# Reading a minibinder's interface with a DUF2203 protein

A tryptophan sits on a helix of the target, a DUF2203 domain-containing protein from Polyangiaceae, within a site that mixes hydrophobic and charged side chains. The binder is a helical miniprotein of 94 residues.

Target sequence: MSTSRIWTIEEANALVPRLSSMIGRQLALASDVERCWQELVQAVQSPAATPDQLIEMARNGSELARARERELSEKIAAYESGWQEIEELGVVVKDQRIGLCDFYGRLDGALVWLCWRYGEPAVEHYHGLEAGYAGRKPITAERRRQLLN

Starting binder: MAEKARYLEELREFLREFAAAIERGDDPERFLEERLGDFARAMIELGPDASASRGSVEPRRGYTKAQWRRLAFRVYLAIRFQAKRLAREEAAAR

Predicted starting complex, target first:
Amino acid sequence: MSTSRIWTIEEANALVPRLSSMIGRQLALASDVERCWQELVQAVQSPAATPDQLIEMARNGSELARARERELSEKIAAYESGWQEIEELGVVVKDQRIGLCDFYGRLDGALVWLCWRYGEPAVEHYHGLEAGYAGRKPITAERRRQLLN
Amino acid sequence: MAEKARYLEELREFLREFAAAIERGDDPERFLEERLGDFARAMIELGPDASASRGSVEPRRGYTKAQWRRLAFRVYLAIRFQAKRLAREEAAAR
Repeated sequence: MSTSRIWTIEEANALVPRLSSMIGRQLALASDVERCWQELVQAVQSPAATPDQLIEMARNGSELARARERELSEKIAAYESGWQEIEELGVVVKDQRIGLCDFYGRLDGALVWLCWRYGEPAVEHYHGLEAGYAGRKPITAERRRQLLN
Repeated sequence: MAEKARYLEELREFLREFAAAIERGDDPERFLEERLGDFARAMIELGPDASASRGSVEPRRGYTKAQWRRLAFRVYLAIRFQAKRLAREEAAAR
């Protein structure tokens, strides 16, 4: 029922440069997707419609609306594919908006989350499986030795 | 698995109701407070594993219709991604 691998701090930190690059690309794609979405909203001009409805209306609309929908669809696909690639590394993405990622670790025989957020130079925090980002604690030198370095 | 699928369907229904509320001129902040609460808002932003991230979302006074529509689109993307993840997980378990 749990994920497939347990990370040491060293293993997680070795991935951080690559993960940071991949997450940075995803955040840029999120901005592109948002821009494409706003352009679609303007092209269709139906403020009450759900996103599904707006996309369908665009597909059956003017040449401009259809062009906006095609661009949006391409950006969404790239965005989703990139997140899938990140997850295939064995990283658990907890919040795509800020690039919050967790690695399974083990402290005193119990599973914990080794916590990293885009922009942090390394994994320097952990938390229990139920505590979340707000409850994360710093990894002290003593704790580092206990996290199977 | 059935719990995640039910949550995803509830989120899709929420999107339809939210868009309708915006069009009626309802207060988006009040709509969220009355309909789905903090747990559902956390689910919208963080997906089926929101328990690990609960308490991260705060309602804001003064959200414009554009800001609430942007939130609805972010919910749509989350639903779409989680539905695809669930489908892949079900296929791998076969």

All structures and binding outcomes here come from computation, not measurement. Each candidate makes substitutions in the parent, meaning the best binder so far, and is compared with it.

## 1. Ala52Asp and Arg69Tyr

What happens with Ala52Asp in binder helix 3 and Arg69Tyr in helix 4?

Result: Predicted affinity decreases, and the parent stays. In the parent, Ala52 grazes target Tyr133, while Arg69 rests on target Val41 and Pro47 and hydrogen-bonds to the latter's backbone. The candidate cannot be placed reliably, so the cause is unclear.

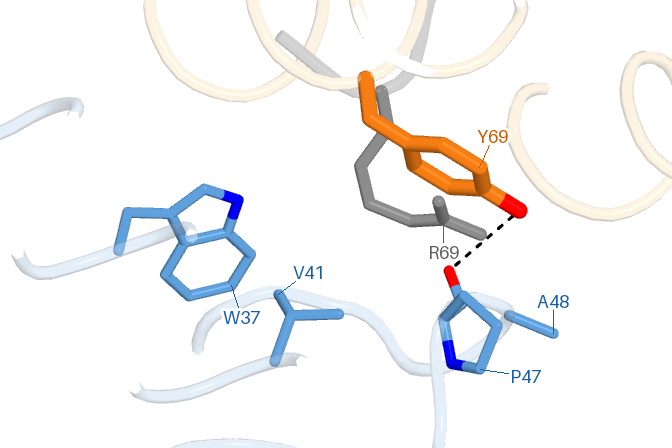
Arg69Tyr near target Val41 and Pro47, with the old side chain gray, the new one orange and target residues blue. The close-ups each come from a single predicted structure, whose polar contacts are dashed; the text goes by what most predictions agree on, which may be fewer bonds.

## 2. Arg12Glu and Arg70Leu

How does removing two positive charges, through Arg12Glu in helix 1 and Arg70Leu in helix 4, affect the binder?

Result: Predicted affinity is essentially unchanged, and neither substitution is kept. Leu70 still touches target Glu34 but cannot form arginine's salt bridge. Position 12, previously without a stable contact, now puts a negative charge near target Asp52, and the binder shifts.

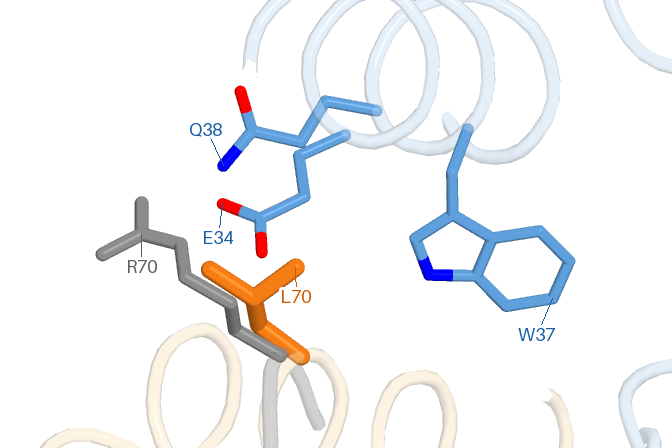
Arg70Leu beside target Glu34, Trp37 and Gln38.

## 3. Leu77Tyr and Arg85Tyr

What do two tyrosines, Leu77Tyr and Arg85Tyr, do on helix 4?

Result: The calculation disfavors the pair, which is dropped. The parent's Leu77 lies against target Ile76, and its Arg85 forms a salt bridge with target Glu87. Crowding or the lost charge could be responsible, but no trustworthy pose emerges.

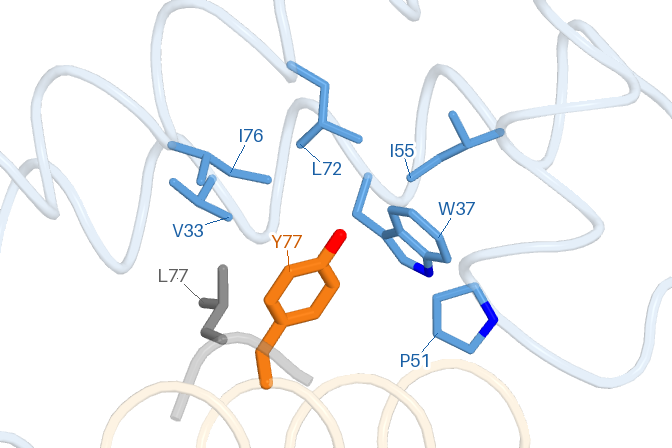
Leu77Tyr among target Val33, Trp37 and Ile76.

## 4. Ala19Ile

What follows from enlarging a helix 1 side chain with Ala19Ile?

Result: Predicted affinity increases greatly, making this the parent. Like alanine, Ile19 contacts target Thr50, but it offers more hydrophobic surface. The binder shifts, bringing its Glu23, Met43 and Ile44 against target Pro47, Arg97 and Lys94, respectively. Losses include binder Arg70's salt bridge. The gain may reflect both a snugger local fit and the new seating.

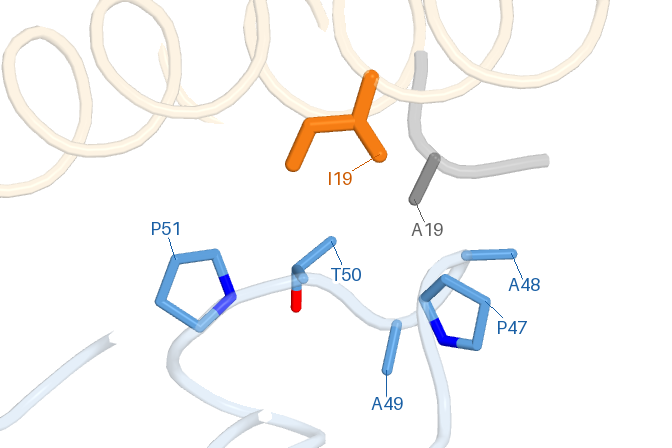
Ala19Ile beside the target stretch from Pro47 to Pro51.

## 5. Pro48Gly and Arg70Leu

How does Arg70Leu fare alongside Pro48Gly in a binder loop?

Result: This candidate is favored and becomes the parent. Leu70 packs against target Glu34, which arginine had been only brushing, and Gly48 grazes target Lys94, where proline made no lasting contact. As the pose moves, binder Asp49 reaches target Leu100 and Gly132, while binder Met43 and Ile44 disengage. Glycine may let the loop settle, though neither substitution is tested alone.

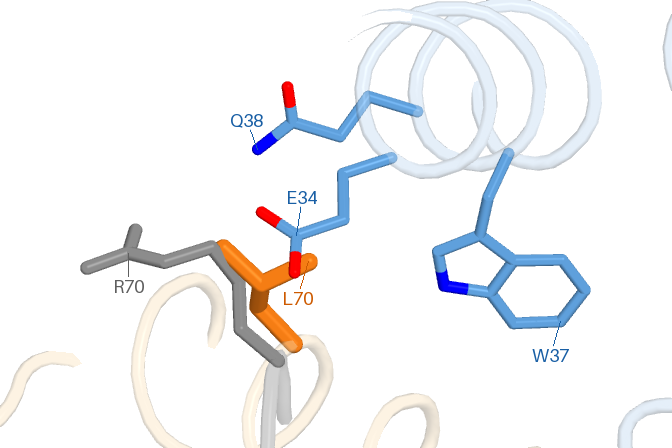
Arg70Leu with target Glu34, Trp37 and Gln38.

## 6. Tyr76Trp and Phe81Trp

What comes of larger rings on helix 4, with Tyr76Trp and Phe81Trp?

Result: The calculation has no clear preference, so the parent remains. Trp76 preserves tyrosine's hydrogen bond to target Asp52 and adds packing with target Ile55 and Ile76. Trp81 stays on target Trp83 while trading target Val93 for Gln84. Extra contacts need not raise predicted affinity.

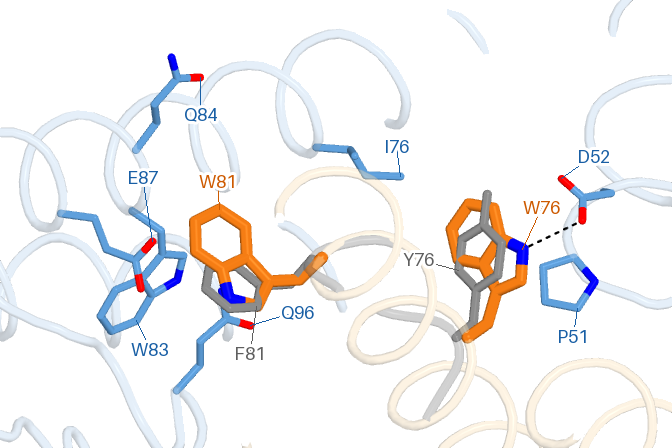
Tyr76Trp and Phe81Trp with target Asp52, Ile76 and Trp83.

## 7. Leu15Arg and Phe73Trp

How does the binder respond to Leu15Arg in helix 1 and Phe73Trp in helix 4?

Result: Predicted affinity decreases sharply, and both are discarded. The parent's Leu15 skims target Pro51, while its Phe73 nestles among target Val33, Glu34, Trp37 and Pro51. Tryptophan may be too bulky there, but the pose is uncertain and arginine could contribute.

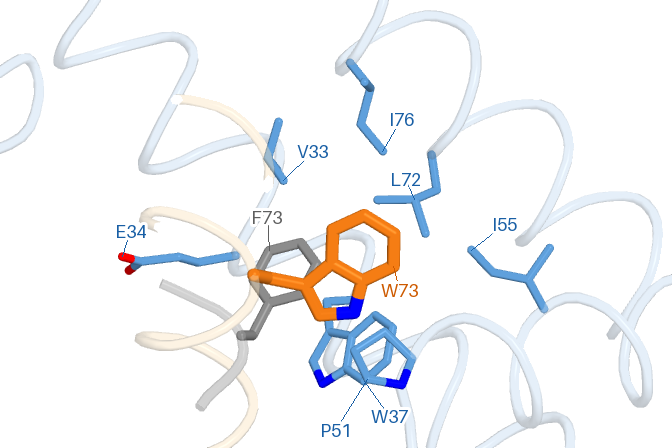
Phe73Trp among target Val33, Trp37 and Pro51.

## 8. Gly48Gln

What if the binder loop gains a polar side chain through Gly48Gln?

Result: Predicted affinity holds level, and glycine stays. Going beyond glycine's light touch, Gln48 hydrogen-bonds to target Gln96 and the backbone of target Lys94. Binder Ser51 and Ala52 lose their hydrogen bonds to target Ala134 and Arg97, perhaps cancelling the benefit.

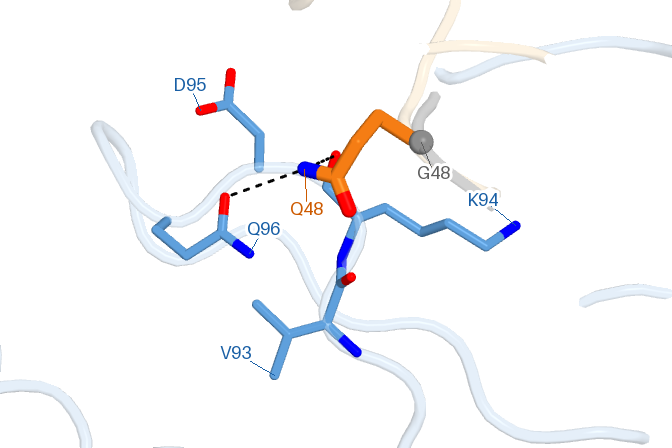
Gly48Gln beside target Lys94 and Gln96.

## 9. Asp49Phe and Phe73Leu

What is the effect of Asp49Phe in the loop with Phe73Leu in helix 4?

Result: The pair is strongly disfavored and set aside. Phe49 lies against target Lys94 and Trp113, giving up aspartate's hydrogen bond to the backbone of target Tyr133, and neighboring hydrogen bonds disappear too. The smaller Leu73 loses target Val33 and Pro51. Either loss could matter.

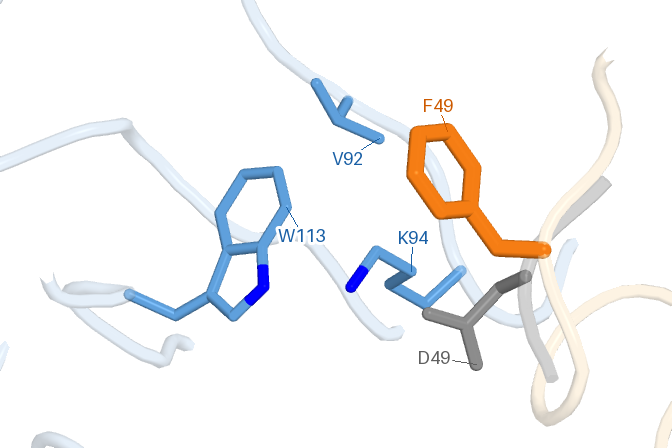
Asp49Phe near target Val92, Lys94 and Trp113, with the old binder laid onto the new pose.

## 10. Phe73Tyr and Ala93Ile

Where do Phe73Tyr and Ala93Ile, both in helix 4, leave the design?

Result: Predicted affinity decreases, so the parent stands. Tyr73 retains target Trp37 and Pro51 but loses target Val33 and Glu34. Position 93 makes no stable contact either way, suggesting that the added hydroxyl suits this largely hydrophobic patch poorly.

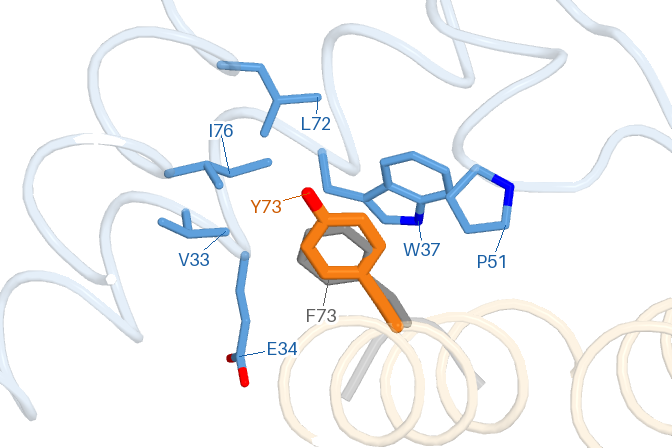
Phe73Tyr with target Val33, Glu34, Trp37 and Pro51.

## 11. Ala5Arg and Ile44Phe

What about Ala5Arg in helix 1 together with Ile44Phe in helix 2?

Result: Predicted affinity increases, and both are carried forward. Neither old residue contacts the target consistently, nor does Arg5, and Phe44 only brushes target Leu129 and Glu130. These contacts do not readily explain the gain.

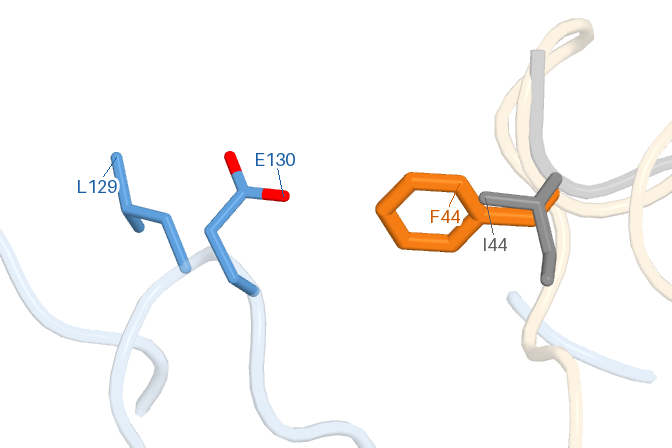
Ile44Phe near target Leu129 and Glu130.

## 12. Leu77Ala

What does trimming a helix 4 side chain with Leu77Ala do?

Result: The calculation strongly disfavors it, and leucine stays. Leu77 meets target Val33, Ile76 and Tyr79, whereas alanine holds none of them. Because the substitution comes alone, it is good evidence that this hydrophobic patch needs filling.

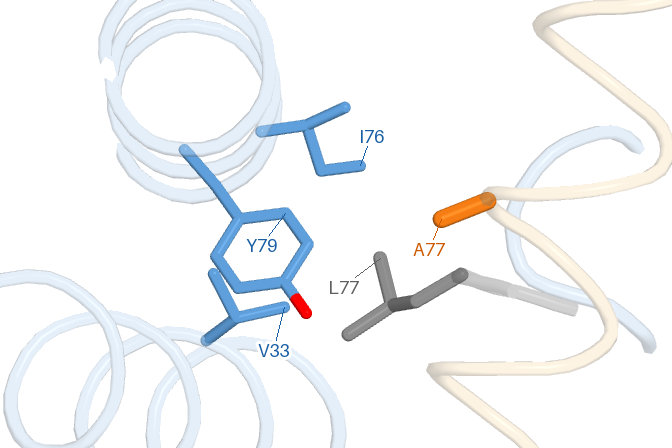
Leu77Ala facing target Val33, Ile76 and Tyr79.

## 13. Arg74Lys and Ala78Leu

How do Arg74Lys and Ala78Leu play out on helix 4?

Result: Little changes in predicted affinity, and neither is adopted. Lys74 preserves the salt bridge to target Glu34, so either positive side chain seems adequate. Leu78, like alanine, only skims target Gln96.

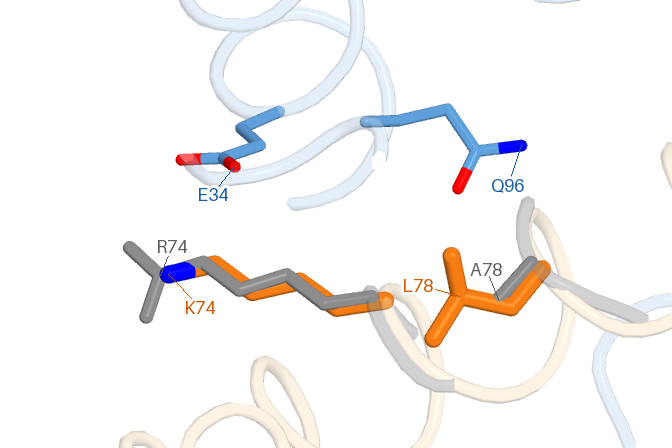
Arg74Lys and Ala78Leu with target Glu34 and Gln96.

## 14. Gly47Glu and Lys84Ile

What happens when Gly47Glu in the loop accompanies Lys84Ile in helix 4?

Result: A large decrease in predicted affinity leaves the parent in place. Ile84 touches target Glu80 and Gln84 but lacks lysine's salt bridge to Glu80. Glu47 loses glycine's faint contact with the target strand, and binder Asp49 loses its hydrogen bonds. Both lost charge pairing and a disturbed loop are plausible causes.

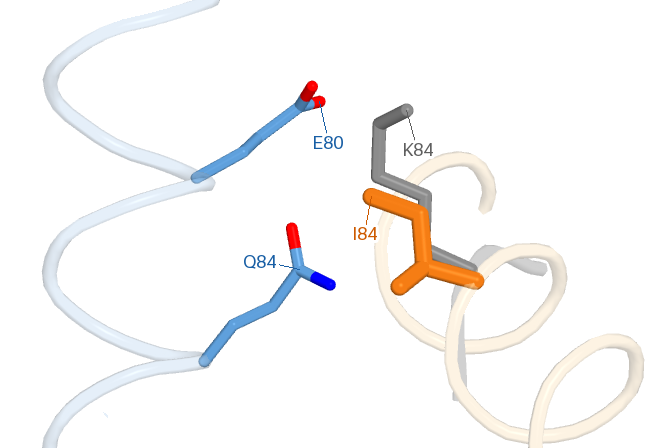
Lys84Ile beside target Glu80 and Gln84.

## 15. Gly48Ala and Asp49Leu

How does a more hydrophobic loop, with Gly48Ala and Asp49Leu, compare?

Result: It is heavily disfavored and is not kept. Ala48 grazes target Lys94 as glycine does. Leu49 still contacts target Lys94 and Leu100, but the hydrogen bonds to the backbones of target Lys94 and Tyr133 vanish, as do those from binder Ser51 and Ala52. Echoing candidate 9, this suggests that aspartate organizes a polar network.

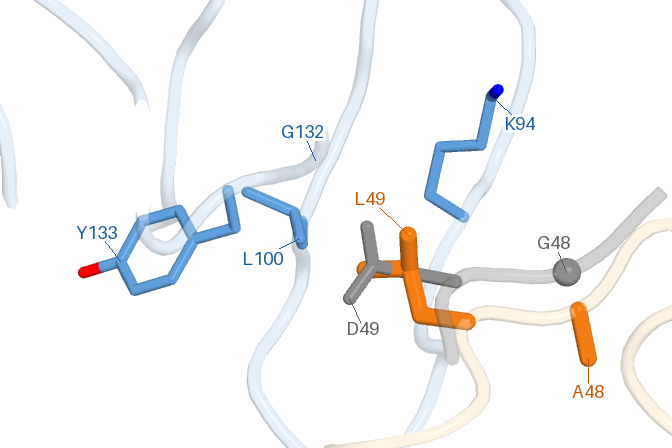
Gly48Ala and Asp49Leu with target Lys94, Leu100 and Tyr133.

## 16. Arg80Lys

What does exchanging positive side chains through Arg80Lys do on helix 4?

Result: The calculation rates the two about equally, and arginine stays. Lysine reproduces both the packing against target Ile76 and the salt bridge to target Glu80, which probably explains the tie.

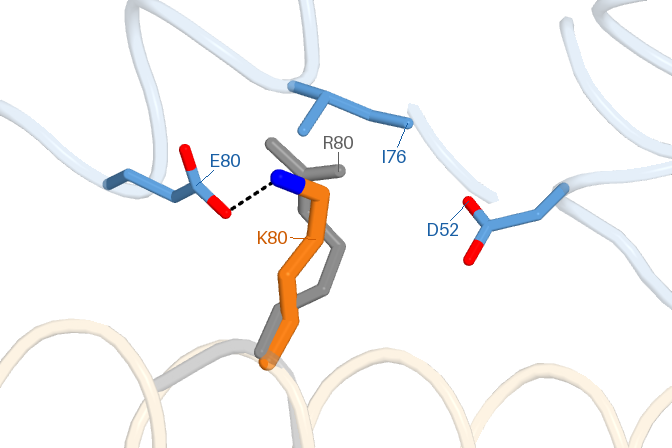
Arg80Lys near target Asp52, Ile76 and Glu80.

## 17. Arg69Ile

What follows when Arg69Ile puts a branched, uncharged side chain on helix 4?

Result: Predicted affinity stays about the same, and the parent is retained. Ile69 contacts target Trp37 in place of target Val41 and Pro47, apparently a fair exchange.

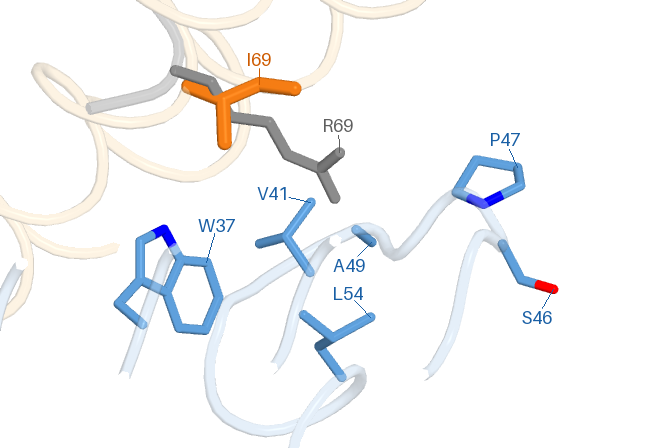
Arg69Ile among target Trp37, Val41 and Pro47.

## The final design and what this target wants

Candidate 11 is the best overall, with predicted affinity far above that of the start. It carries Ala5Arg, Ala19Ile, Ile44Phe, Pro48Gly and Arg70Leu.

Final binder: MAEKRRYLEELREFLREFIAAIERGDDPERFLEERLGDFARAMFELGGDASASRGSVEPRRGYTKAQWRLLAFRVYLAIRFQAKRLAREEAAAR

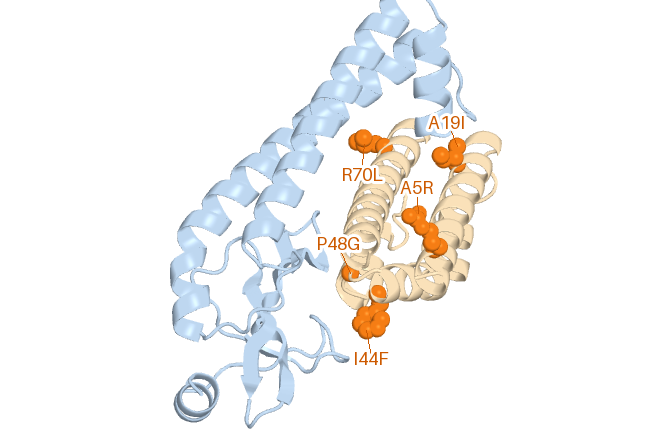
The final complex, with the target pale blue, the binder pale orange and side chains that differ from the start as orange spheres.

The predictions favor a hydrophobic center on binder helix 4, with Phe73 against target Trp37 and Leu77 against target Val33, Ile76 and Tyr79. Every candidate altering either is disfavored, although only Leu77Ala isolates the effect. On helix 1, isoleucine is strongly preferred to alanine at position 19, facing target Thr50. Aromatic positions 76 and 81 accept tryptophans together without clear gain.

Around that center, the favored design pairs positive side chains at 74, 80, 84, 85 and 88 with target Glu34, Glu80 and Glu87, and lysine appears to serve as well as arginine at 74 and 80. In the binder loop, the predictions favor retaining Asp49 and its hydrogen bonds to the target backbone, with glycine at 47 and glycine or glutamine at 48.

The calculations argue against shrinking binder Leu77. Less certainly, because these substitutions come in pairs, they also argue against replacing Phe73, making position 49 hydrophobic, or removing the positive charge at 84 or 85.